Client: My target is a bacterial DUF1653 domain-containing protein: MNETERTRPGLYRHYKGGLYTLICVGRHSETEEWLVTYRSEARGDYWVRPLAMWVEDVDGVPRFSPLS

My starting nanobody is: QVQLVESGGGLVQAGGSLRLSCAASGSTSGIYLMGWYRQAPGKQRELVAAINNGGRTIYADSVKGRFTISRGNAKNTVYLQMNSLSVEDTAVYYCAAREFLLTSGGHWRLVGEYWGQGTQVTVSS

Structure prediction before any mutation:
Amino acid sequence: MNETERTRPGLYRHYKGGLYTLICVGRHSETEEWLVTYRSEARGDYWVRPLAMWVEDVDGVPRFSPLS
Amino acid sequence: QVQLVESGGGLVQAGGSLRLSCAASGSTSGIYLMGWYRQAPGKQRELVAAINNGGRTIYADSVKGRFTISRGNAKNTVYLQMNSLSVEDTAVYYCAAREFLLTSGGHWRLVGEYWGQGTQVTVSS
């Protein structure tokens, strides 16, 4: 999957099983690195990580897979 | 603003079927994802099923094979067909819709979340 497919609107499954909503993609104000803000469906808490990590594979499996 | 109106809940015997409907009205052009959540007493709200604008669906494992989410022709209405109901399906069912906006940076942003008032589904043994 390419970056566009891995950042489309909706729900995502983390490779460890958790379900998350992609909230937005923004830039770090100092480093200009792109960051993904996302929310746990189970707990409702918000998380942030680099876009590069959002779109990467972990051991051949996407870290975040969009809804099938 | 978007309003969601749910219908179809009620009392049904175990093994029976119900069909829930949710109609969205208002400024619906940005709604990308619609779905159903449920909450039983003493439990956290959980996703039941969702469908996106492209017709892709997801289901909770507990309902796969029994429940089907679908979209009406106008895309502003979603249905949840619930078959082979059991007492564990008893809950308040909420329709949800999520609005996304494509930013000038080329990425999507969640800009709205809308919920229905909920409809009670009660499955008797």

How does it sit?

Consultant: Numbering each chain sequentially, CDR3's Leu110 makes a backbone hydrogen bond with target Ile23, while binder Arg98 and Glu113 form salt bridges with target Glu41 and Arg39, respectively. Binder Tyr32, Phe100 and Trp108 gather around Pro9 in a target loop, and CDR2 meets the target's C-terminal end. All structures and binding effects here are computed, with no experimental test behind them.

Client: Which way does affinity move with the binder mutations Ile58Val/Gly105Ser?

Consultant: Sharply upward, in the prediction. In CDR2, the shorter Val58 keeps target Leu67 but loses Leu19. In CDR3, Ser105 rests against target Trp34, where glycine had no steady contact. Either mutation could be responsible, and both carry forward.

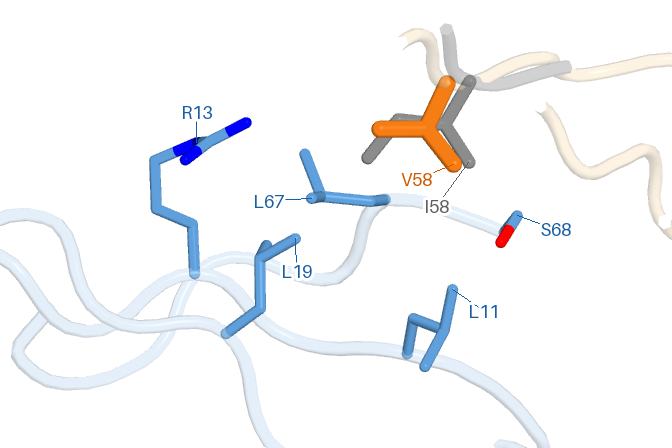
Ile58Val near target Leu19 and Leu67, with the old side chain gray, the new one orange and target residues blue. Here and below, any dashes link polar atoms that lie close in one sampled model; only those that persist from model to model count as bonds in the text.

Client: True or false: Ala50His/Glu113Tyr weakens binding.

Consultant: True, predicted binding is much weaker, and the candidate has no reliable pose. Tyrosine cannot keep Glu113's salt bridge to target Arg39, and histidine may crowd the spot where CDR2's Ala50 grazes target Leu11 and Ser68.

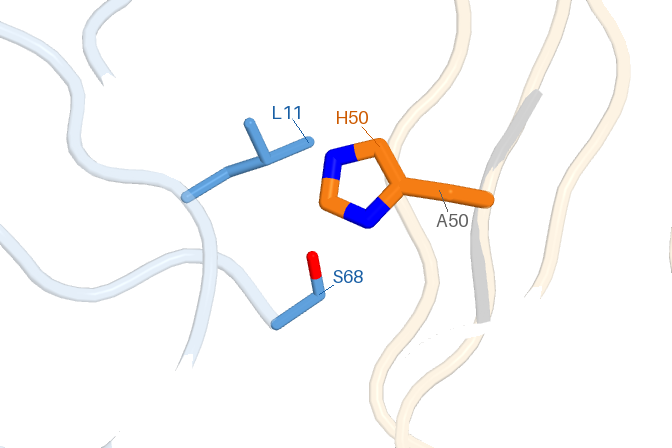
Ala50His overlaid on the earlier pose, near target Leu11 and Ser68.

Client: Is Arg98Trp likely to make the binder stickier?

Consultant: No, it is predicted to be far less sticky, with no dependable placement. Arg98 hydrogen-bonds to target Thr21 and pairs with Glu41, despite the target's positive Arg39 nearby. Bulky, neutral tryptophan probably disrupts that polar arrangement.

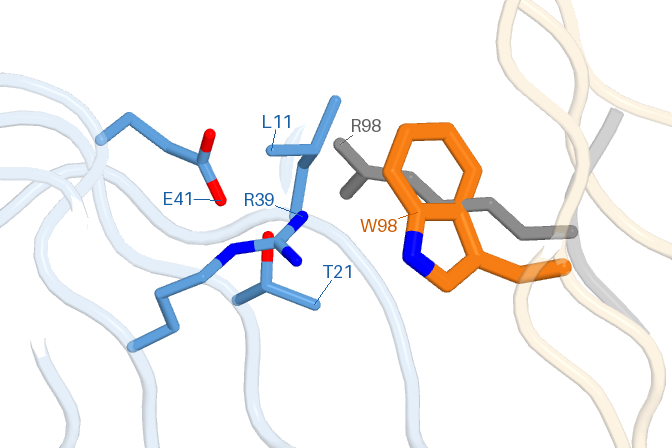
Arg98Trp with target Thr21, Arg39 and Glu41.

Client: Does Tyr32Ser/Arg98Leu give better affinity than the best design so far?

Consultant: No, far poorer computed affinity, and an uncertain pose. Serine removes the CDR1 ring lying on target Pro9, while leucine cannot make Arg98's polar bonds. Both losses may matter.

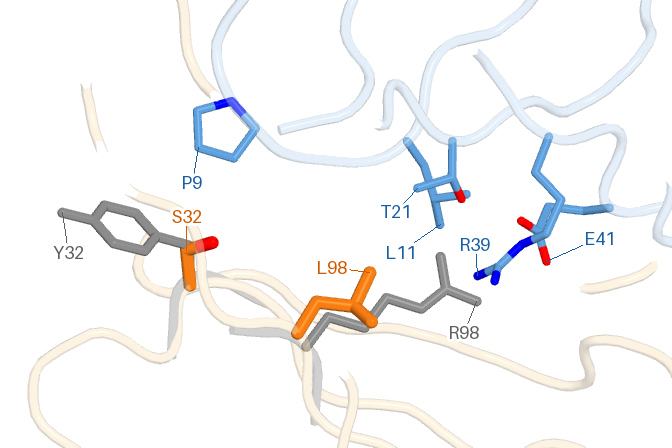
Tyr32Ser/Arg98Leu with target Pro9, Thr21 and Glu41.

Client: Where does affinity go with Ser105Leu?

Consultant: Steeply downward, as modelled. Leucine still touches target Trp34, but binder His107 loses its contact with that ring. The larger side chain may be displacing its CDR3 neighbour.

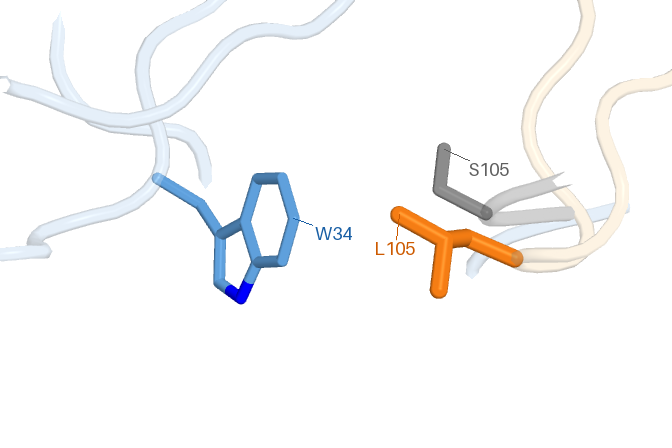
Ser105Leu beside target Trp34.

Client: True or false: His107Tyr/Trp108Leu makes a weaker binder.

Consultant: True, much weaker by prediction. His107 normally lies against target Val25 and Trp34, and Trp108 against target Arg8 and Pro9. Leucine lacks tryptophan's broad face, but with two mutations and no trustworthy pose, this candidate cannot settle the cause.

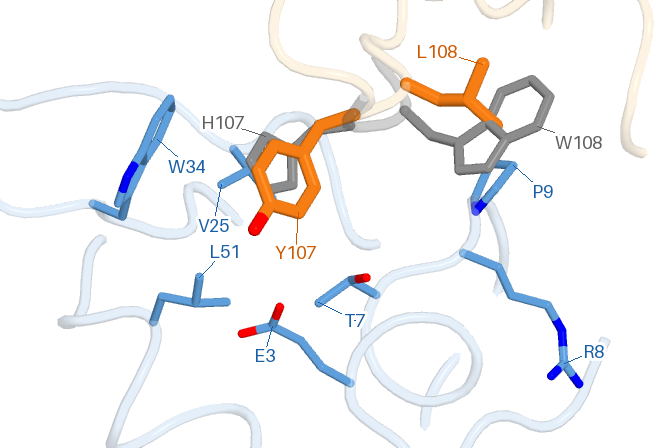
His107Tyr/Trp108Leu with target Arg8, Pro9, Val25 and Trp34.

Client: Should Arg98Tyr/His107Phe make it stickier?

Consultant: No, it is expected to be less sticky. Phe107 keeps target Val25 and Trp34 and adds Glu3, Thr7 and Leu51. Tyr98, however, only brushes target Thr21, Arg39 and Glu41. Losing arginine's salt bridge and hydrogen bond seems to outweigh the extra packing.

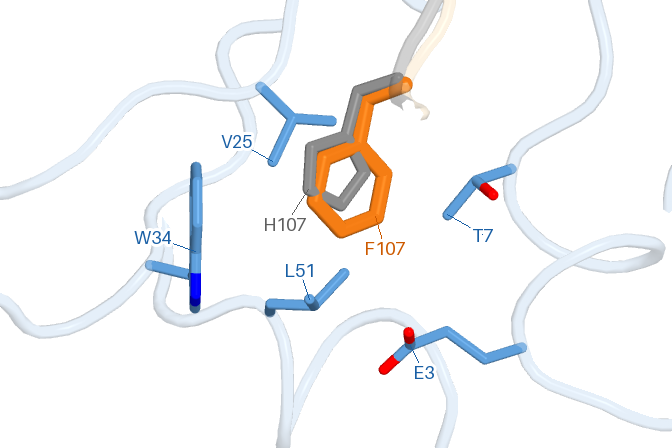
His107Phe with target Glu3, Thr7, Val25, Trp34 and Leu51.

Client: Does Phe100His/Arg109Lys beat the best design so far on affinity?

Consultant: No, predicted affinity is far poorer. These CDR3 residues still touch target Pro9 and Cys24, respectively, and binder Leu47 and Arg98 even gain packing against target Leu11 and Thr21. The contacts don't explain the drop.

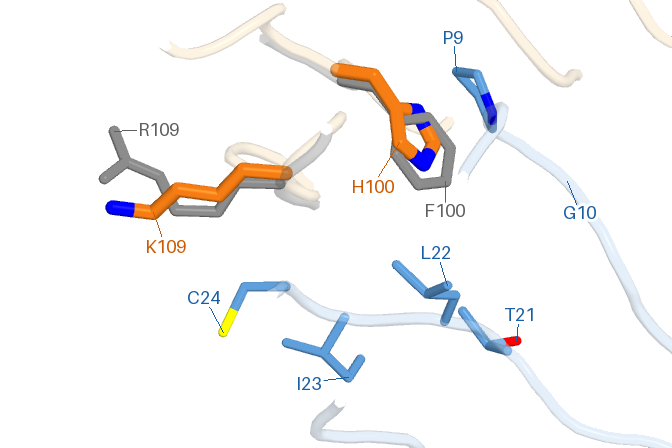
Phe100His/Arg109Lys with target Pro9, Gly10 and Cys24.

Client: In which direction does Arg98Leu/Ser105Gly move affinity?

Consultant: Far downward in the model, which finds no convincing pose. Leucine has no charge to offer target Glu41, and glycine gives up the side chain touching target Trp34. Their shares of the loss are unclear.

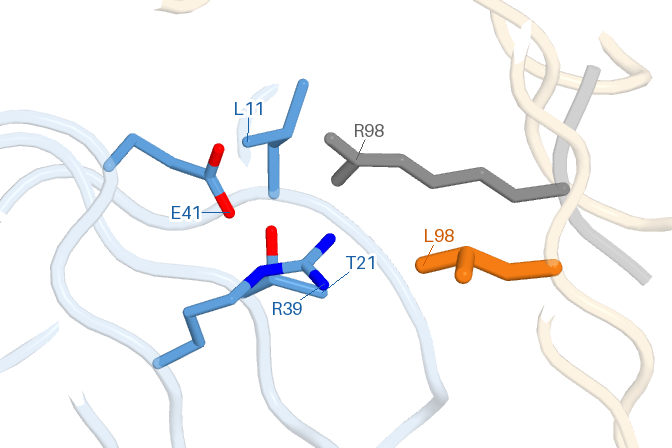
Arg98Leu with target Thr21, Arg39 and Glu41.

Client: True or false: Tyr32Trp/Asn52Ile weakens binding.

Consultant: True, by a large computed margin. Trp32 stays on target Pro9, CDR2's position 52 trades target Ser68 for Gly10, and binder His107 gains a hydrogen bond to target Glu3. Added bulk or lost polarity might fit poorly, but the contacts give no clear reason.

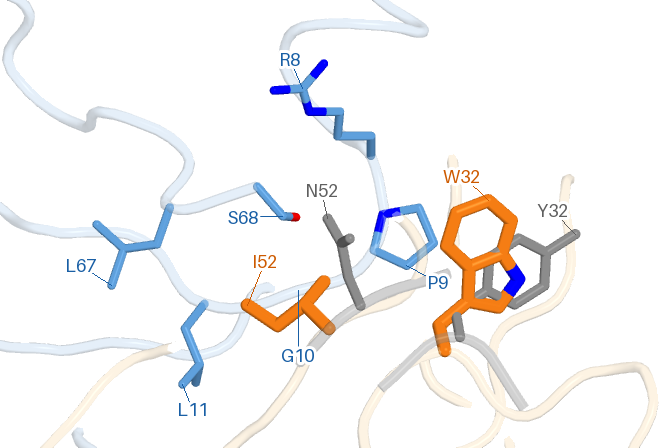
Tyr32Trp/Asn52Ile with target Pro9, Gly10 and Ser68.

Client: Is His107Phe alone likely to make it stickier?

Consultant: Yes, it is predicted to be stickier, and the mutation carries forward. Beyond target Val25 and Trp34, the ring reaches Glu3, Thr7 and Leu51. This partly hydrophobic patch probably suits phenylalanine better than polar histidine. That also points to Arg98Tyr as the liability in the earlier pair.

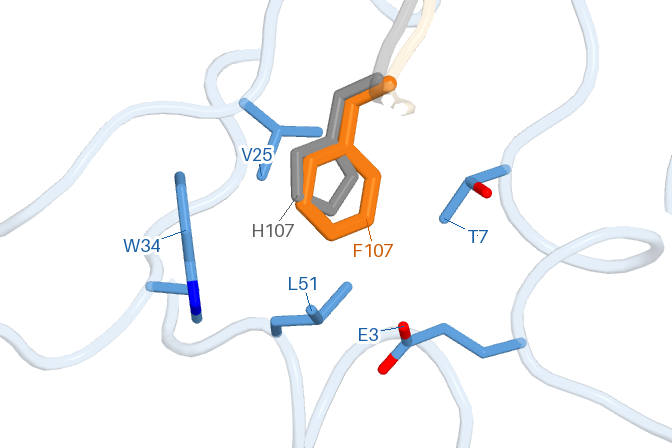
His107Phe among target Glu3, Thr7, Val25, Trp34 and Leu51.

Client: Does Trp108Leu improve on the affinity of the best design so far?

Consultant: No, modelled affinity is far poorer, and the pose is unresolved. This mutation is enough by itself, suggesting that target Arg8 and Pro9 need the wide aromatic surface tryptophan offers.

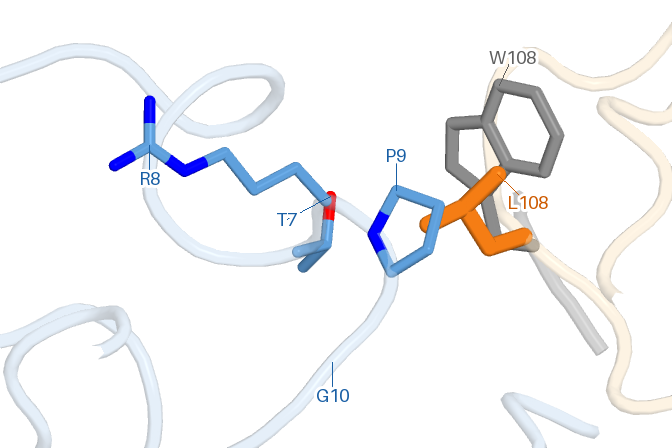
Trp108Leu overlaid on the earlier pose, near target Arg8 and Pro9.

Client: Which way does affinity go with Phe100Met/Trp108Leu?

Consultant: The prediction is sharply downward, without a reliable pose. Flexible methionine replaces the ring against target Pro9 and Gly10. Trp108Leu alone could account for the fall, so we learn only that methionine doesn't rescue it.

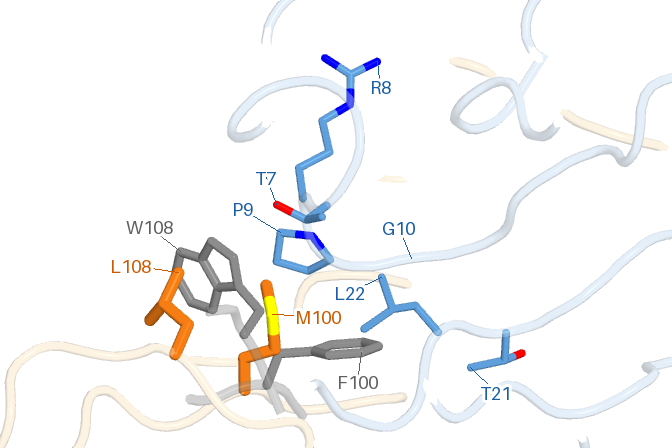
Phe100Met/Trp108Leu overlaid on the earlier pose, near target Arg8, Pro9 and Gly10.

Client: True or false: Leu33Trp/Phe107Ile gives a weaker binder.

Consultant: True, expected binding is far weaker, and the candidate cannot be placed with confidence. Tryptophan may be too large where CDR1's Leu33 meets target Leu11, and branched isoleucine may cover the target's Trp34 patch less well than a flat ring.

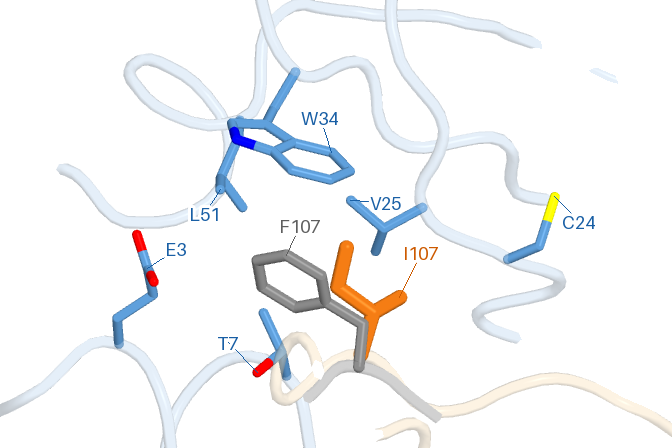
Phe107Ile overlaid on the earlier pose, near target Val25, Trp34 and Leu51.

Client: Is Arg56Gly/Phe100Tyr likely to be stickier?

Consultant: Yes, stickier by prediction, and both mutations carry forward. Tyr100 keeps target Pro9 and Gly10, adds Leu22, and hydrogen-bonds to the backbones of Gly10 and Leu22, presumably through its hydroxyl. In CDR2, Gly56 gives up most contact with target Leu67 and Ser68 but removes a positive charge near target Arg8. The new bonds, reduced repulsion or both could explain the gain.

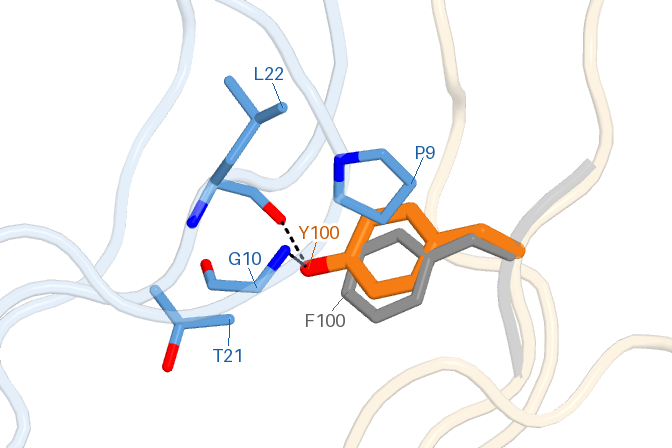
Phe100Tyr with target Pro9, Gly10 and Leu22.

Client: Does Tyr100Trp/Glu113Asp give better affinity than the best design so far?

Consultant: No, computed affinity is about equal, so neither mutation is kept. Trp100 retains the hydrogen bond to target Leu22, loses the one to Gly10, and packs against Thr21 instead of Leu22. Asp113 preserves the salt bridge to target Arg39. Binder Arg98 loses its packing against target Thr21, while binder Lys64 no longer sits near the target's like-charged Arg13. These changes may offset one another.

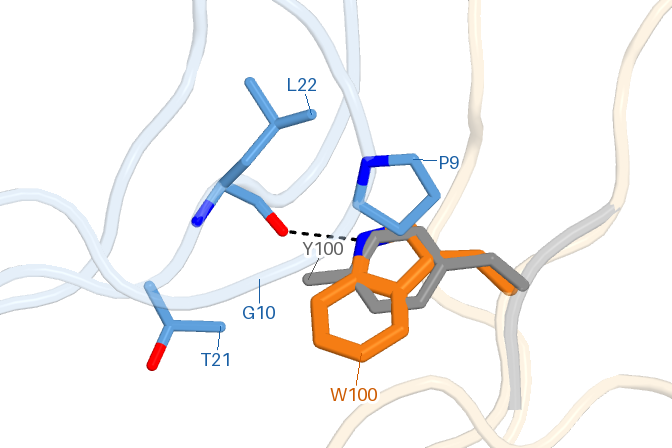
Tyr100Trp with target Pro9, Gly10, Thr21 and Leu22.

Client: Which design comes out best overall?

Consultant: The one carrying Arg56Gly/Ile58Val/Phe100Tyr/Gly105Ser/His107Phe. It has a confidently modelled interface and is predicted to bind far better than the start.

Its sequence is: QVQLVESGGGLVQAGGSLRLSCAASGSTSGIYLMGWYRQAPGKQRELVAAINNGGGTVYADSVKGRFTISRGNAKNTVYLQMNSLSVEDTAVYYCAAREYLLTSSGFWRLVGEYWGQGTQVTVSS

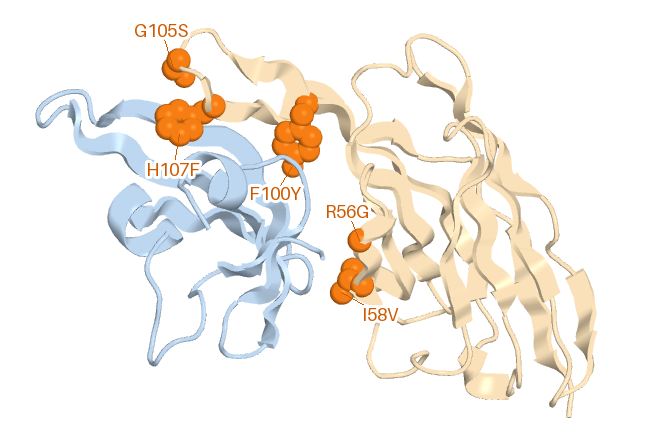
The whole final complex, with the target pale blue, the binder pale orange and side chains that differ from the start as orange spheres.

Client: So what does this target want from a binder?

Consultant: The predictions favor an interface carried by CDR3, with aromatic side chains at three places: Trp108 on target Arg8 and Pro9, Phe107 on the target's Val25, Trp34 and Leu51, and a ring at 100 that can hydrogen-bond to the backbone of target Leu22, as tyrosine and tryptophan do. They also favor complementary charges, with Arg98 facing target Glu41 and an acid at 113 facing target Arg39.

Around that core, they favor keeping Ser105 small beside target Trp34. The best design also retains Leu110's backbone bond to target Ile23, Tyr32 on target Pro9, Leu33 on target Leu11 and Val58 on target Leu19 and Leu67.

They argue against leucine at 105 or 108 and against large neutral replacements for Arg98. Extra bulk at 32, 33 or 50, histidine at 100 and a positive charge at 56 also look unfavorable, though that evidence comes only from paired mutations.